The target is a secretion system C-terminal sorting domain-containing protein from unclassified Bacteroidota.

Target sequence: MTDPCFNYTGVEENVSGTEDFSIFPNPTNGIFLIKSNNGINEIKIYNVLGEKIYKIKDCKQMKSIEINLSYYPKGVYFVKINDNNKIYTQKILIK

Starting nanobody, numbered sequentially along the chain: QVQLVESGGGSVQPGGSLRLSCVVSGYNISDLVLGWFRQVPGKGLEWVSGIVSSYNYTYYADSVKGRFTISQDNAKNTVYLQMNSLKPEDTAMYYCAAWILDEENGEIYRYWGKGTQVTVSS

All structures and binding outcomes described here are computed, not measured.

The first variant combines S54E in CDR2 with I100N and R110W in CDR3. Binder S54 only grazes target K91, I100 has no steady contact, and R110 brushes target V48, L49 and G50. According to the structural model, these mutations increase binding, and all three are carried forward. E54 forms a salt bridge with target K91, W110 rests against target L49, and N100 has no steady partner. The pose also shifts, with binder W47 replacing F37 against target L49. The new charge pair and nonpolar contact are plausible causes, but neither is isolated.

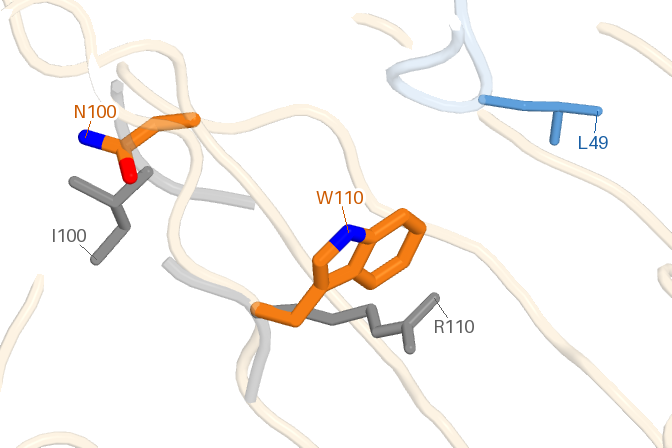
R110W and I100N near target L49, with old side chains in gray, new ones in orange and target residues in blue. Throughout, dashed lines are the polar contacts of just the one model drawn; some don't hold up in repeat predictions, and the text doesn't count them.

E54D shortens the binder side chain that pairs with target K91. Following this mutation, the binder is predicted to bind far more weakly than the best design so far. No reliable pose emerges. Aspartate keeps the charge but is one methylene shorter, so reach probably matters here.

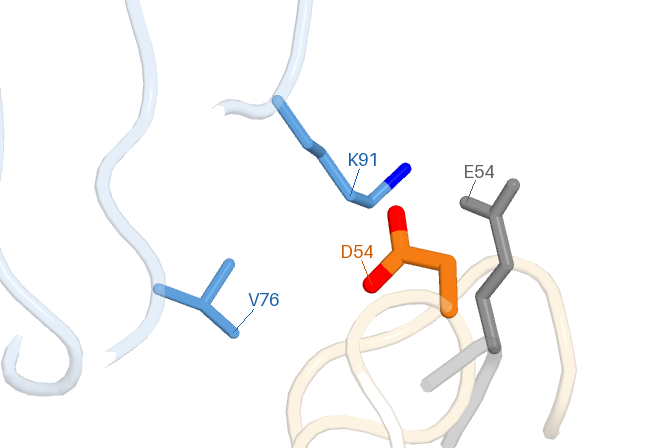
E54D beside target V76 and K91.

The next variant carries Y55F, N100G and I108F. Binder Y55 lies against target V76 and K91, N100 has no steady contact, and I108 meets target Y46 and G50. With these mutations, the complex is expected to form far less readily. F55 sits against target L93 instead, G100 grazes target F78, and F108 adds a contact with that same ring. Binder Y59 loses its hydrogen bond to the backbone of target V76. The CDR2 contacts appear disturbed, though no single mutation can be blamed.

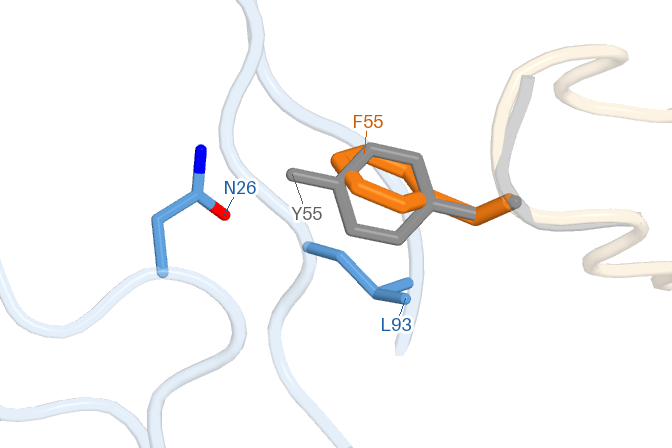
Y55F with target N26 and L93.

Y59F in CDR2 is paired with E103Y in CDR3. Binder Y59 touches target V48 and hydrogen bonds to the backbone of target V76, while E103 skims target I87 and T89. This variant seems, in the model, to bind far less strongly than the best design so far. Y103 settles against T89, and F59 keeps the V48 contact but cannot make the hydrogen bond. The missing hydroxyl is a likely cost, although Y103 may contribute.

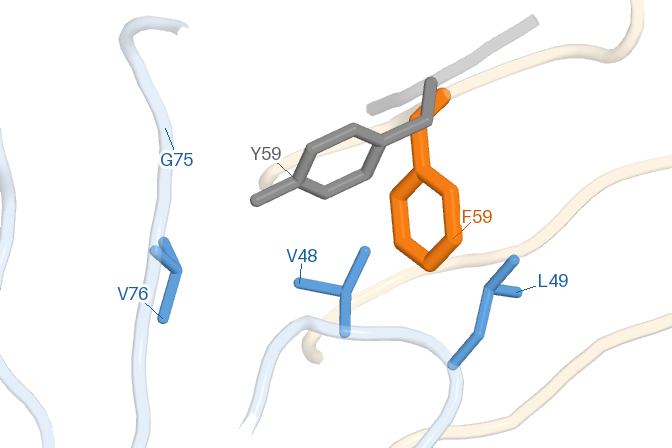
Y59F among target V48, L49, G75 and V76.

Y55F alone removes the hydroxyl from the binder ring lying against target V76 and K91. According to the model, this greatly decreases binding. The variant has no dependable pose. Y55 makes no steady hydrogen bond in the best design so far, so the contacts do not explain the loss, but it could account for the earlier triple mutant's result.

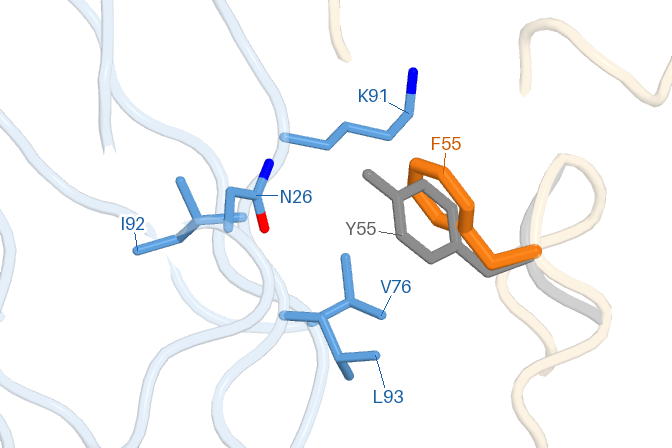
Y55F near target N26, V76, K91 and L93.

G106I adds a branched side chain in CDR3, where the binder backbone hydrogen bonds to target K80. After this mutation, predicted binding is weaker. The hydrogen bond survives, and binder L101 gains a contact with target F78. The isoleucine side chain finds no partner, however, and may restrict a loop that benefits from glycine's flexibility.

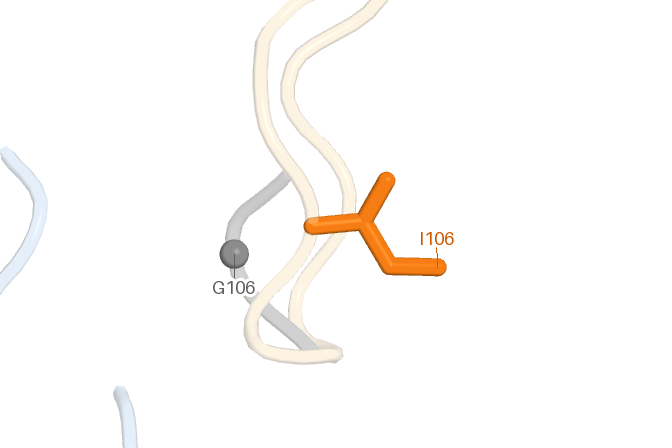
G106I, with no target residue close enough to be drawn.

Y59G removes the binder side chain that touches target V48 and bonds to the backbone of target V76. If the binder undergoes this mutation, its complex is predicted to form far less readily. The model cannot place it with confidence. Glycine supplies neither ring nor hydroxyl, which supports an anchoring role for the tyrosine.

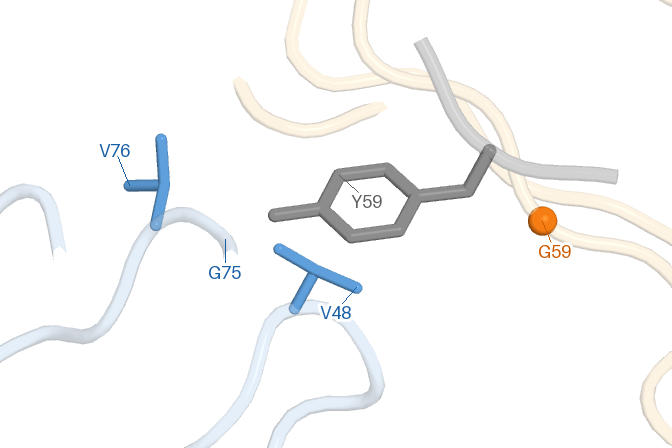
Y59G beside target V48, G75 and V76.

L101V shortens a CDR3 residue that rests against target Y46 and T89. The computed result suggests that this variant binds far less strongly than the best design so far. No trustworthy pose is found. Valine is still hydrophobic, but it branches closer to the backbone and probably cannot fill the same space.

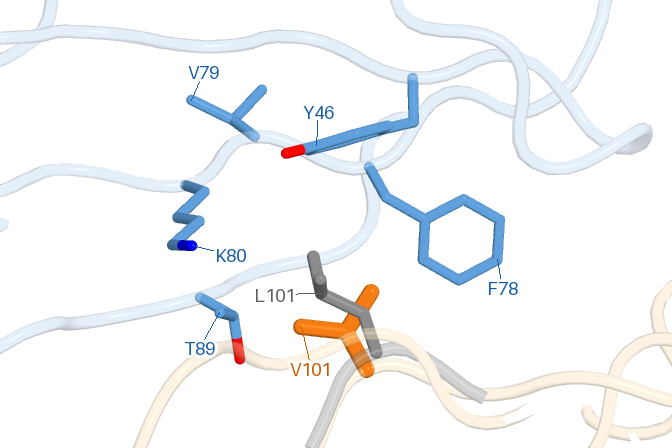
L101V among target Y46, F78, K80 and T89.

V52Y, E54L and Y55E alter CDR2 together. Binder V52 contacts target V76, F78 and K91, E54 pairs with K91, and Y55 covers V76 and K91. According to the model, the combination sharply decreases binding. It yields no reliable pose. Crowding at position 52, loss of the salt bridge and replacement of a ring by a charge could each be responsible.

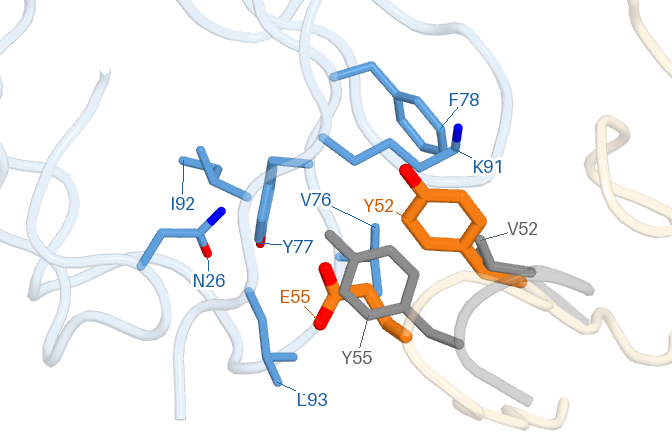
V52Y and Y55E near target V76, F78, K91 and L93.

E103S replaces a CDR3 glutamate that only skims target I87 and T89. Following this mutation, the binder is predicted to bind more strongly, and the variant becomes the best design so far. Serine makes the same faint contacts, so no new interaction explains the gain. A small, neutral side chain may be easier to accommodate beside these uncharged residues.

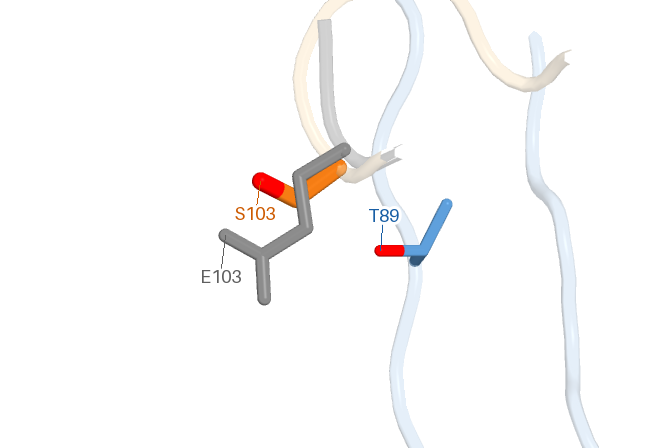
E103S beside target T89.

Y55H and L101I come next. Binder Y55 now touches target V76, K91 and L93, and L101 touches target Y46, K80 and T89. With both mutations, the complex is expected to form far less readily. No convincing pose remains. Histidine offers a smaller, more polar ring, and isoleucine branches near the backbone as valine does. Either could spoil the fit.

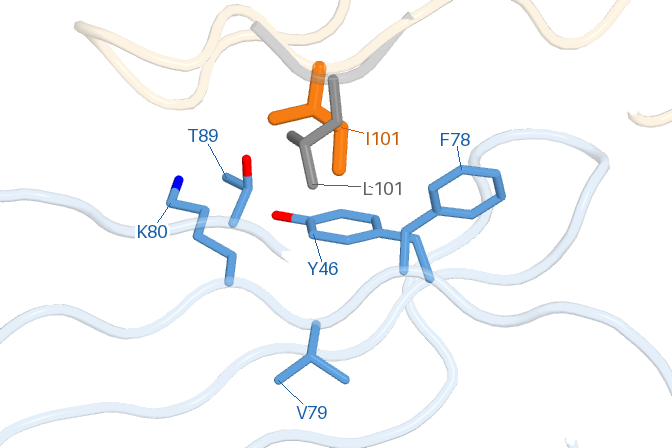
L101I among target Y46, F78, K80 and T89.

N56D in CDR2 accompanies I108F in CDR3. Binder N56 has no steady contact, while I108 meets target Y46 and G50. In the model, this variant appears to bind more strongly than the best design so far, and both mutations are kept. F108 retains those contacts and reaches target F78, while D56 has no steady partner. Binder S103 settles against target T89, although V52, Y55 and W99 each give up a contact. Placing a ring among the target's aromatic residues is a plausible benefit, but an effect of the added charge cannot be excluded.

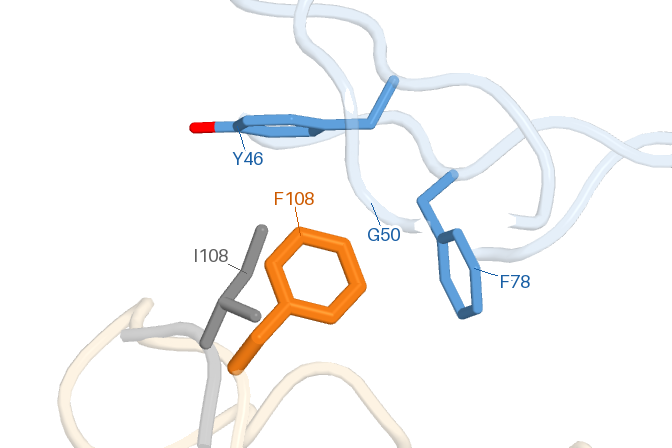
I108F with target Y46, G50 and F78.

N100G removes a binder side chain that lightly brushes target F78 and K91. According to the model, this greatly decreases binding. The pose becomes uncertain. Such faint contacts hardly explain the loss, so glycine may instead loosen CDR3 between its contact residues W99 and L101.

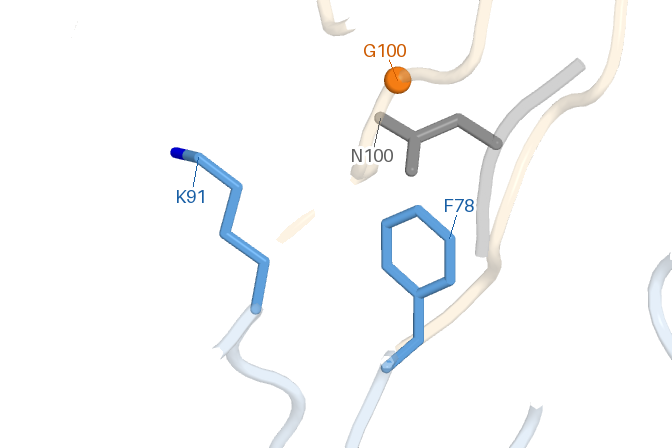
N100G near target F78 and K91.

E104G, G106S and F108S all lie in CDR3. Binder E104 grazes target I87, the G106 backbone bonds to target K80, and F108 contacts target Y46, G50 and F78. After these mutations, predicted binding is far weaker. G104 still grazes I87, the S106 backbone bonds to Y46 instead, and S108 only brushes G50. Binder W99 gains contacts, but these apparently do not compensate. Losing the aromatic ring is a likely cause, though it is not tested alone.

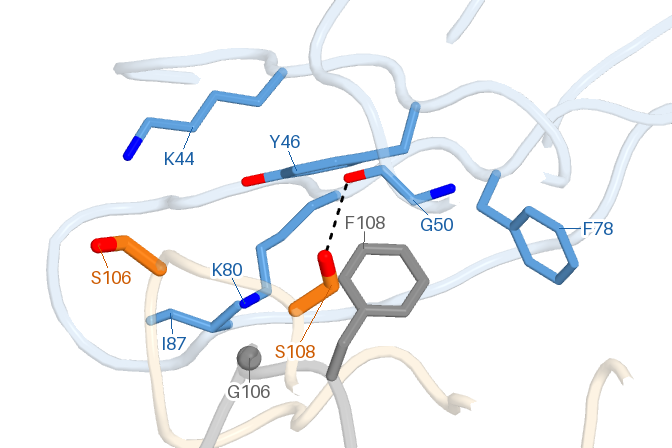
F108S and G106S near target Y46, G50, F78 and K80.

Y57V and Y59F change neighboring CDR2 tyrosines. Binder Y57 spans target G75, V76 and L93, while Y59 touches target V48 and bonds to the V76 backbone. If the binder undergoes both mutations, its complex is predicted to form far less readily. V57 reaches only V76, and F59 again keeps V48 without the hydrogen bond. Reduced coverage and the lost bond may both count.

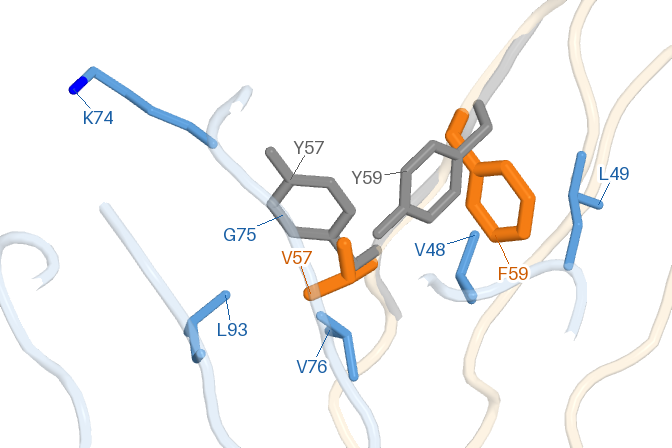
Y57V and Y59F with target V48, G75, V76 and L93.

S103D is combined with W110M. Binder S103 rests against target T89, and W110 now only grazes target L49. The model suggests that this variant binds far less strongly than the best design so far. It has no dependable pose. Aspartate restores a negative charge at position 103, while methionine removes a ring that may support the loop, and the two effects cannot be separated.

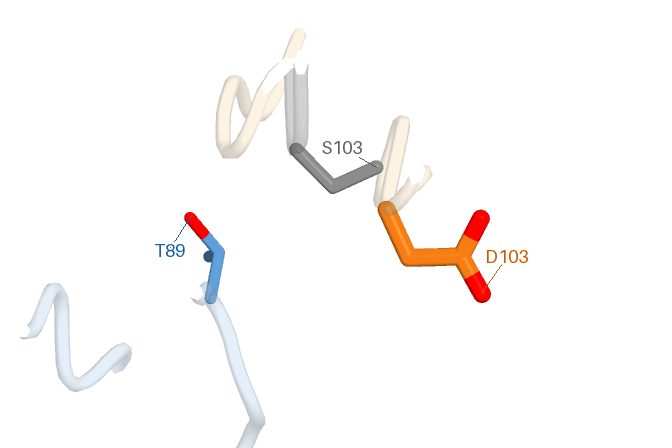
S103D beside target T89.

Y55F returns, this time with S103Y. Binder Y55 lies against target V76 and K91, and S103 against target T89. According to the model, the pair sharply decreases binding. F55 keeps both contacts, whereas Y103 only skims target I87 and T89. The contacts explain little, but the result agrees with the earlier loss from Y55F alone, and the bulk at position 103 may add to it.

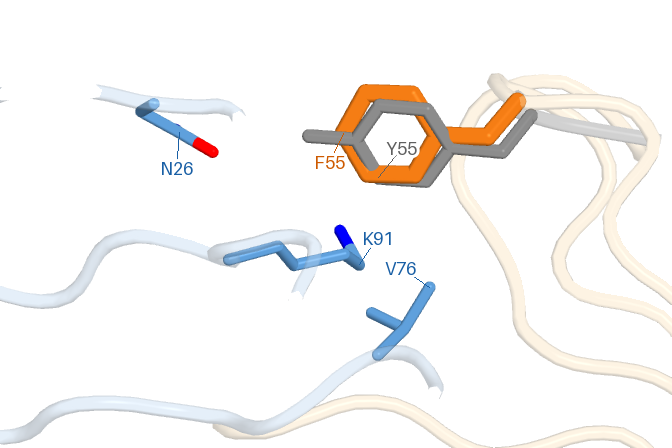
Y55F with target N26, V76 and K91.

S103E puts glutamate back where the binder's serine meets target T89. Following this mutation, the binder is predicted to bind more weakly. E103 still touches T89, and binder Y55 regains target L93, so lost contacts are not the explanation. Serine has now outperformed glutamate in two backgrounds, perhaps because a charge is costly to shield from water here.

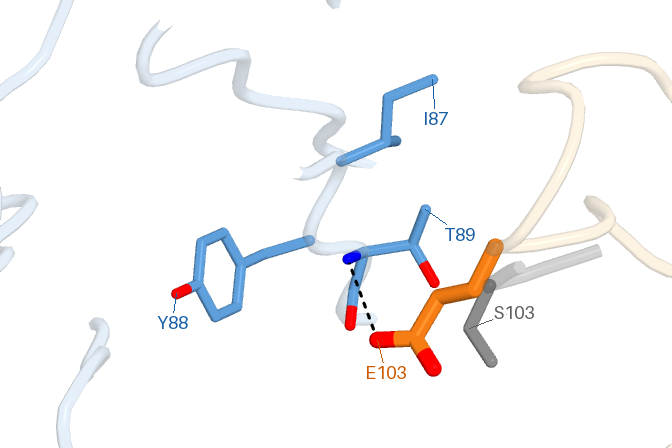
S103E near target I87, Y88 and T89.

The best design overall carries S54E, N56D, I100N, E103S, I108F and R110W. Its modelled interface is confident, and it is predicted to bind far more strongly than the starting nanobody.

Final sequence: QVQLVESGGGSVQPGGSLRLSCVVSGYNISDLVLGWFRQVPGKGLEWVSGIVSEYDYTYYADSVKGRFTISQDNAKNTVYLQMNSLKPEDTAMYYCAAWNLDSENGEFYWYWGKGTQVTVSS

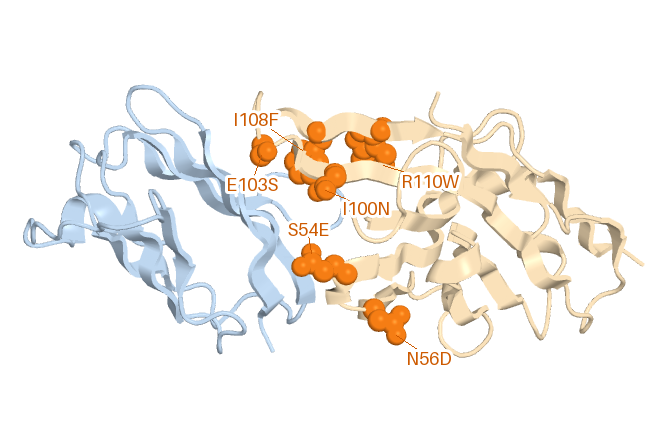
The final complex, with the target in pale blue, the binder in pale orange and the mutated side chains as orange spheres.

The predictions favor a binder that covers the target's nonpolar and aromatic surface and adds a few well-placed polar bonds. In CDR2, that means a glutamate at position 54 long enough to pair with target K91, with V52, Y55 and Y57 around target V76. Tyrosine is also preferred at position 59, where its hydroxyl reaches the V76 backbone. Binder V33, W47 and W99 cover target V48 and L49, although these binder positions were never varied.

In CDR3, the predictions favor leucine at position 101 against target Y46, F78 and T89, and probably an aromatic ring at position 108 over target Y46, G50 and F78. Small residues suit the positions between them, with serine at 103 beside target T89 and glycine at 106, whose backbone bonds to target K80.

The modelled results argue against glycine at binder position 100, a negative charge at 103 and bulk at 106. They also discourage seemingly conservative changes at the main contacts: E54D, Y55F and L101V each cause a large predicted loss of binding on their own.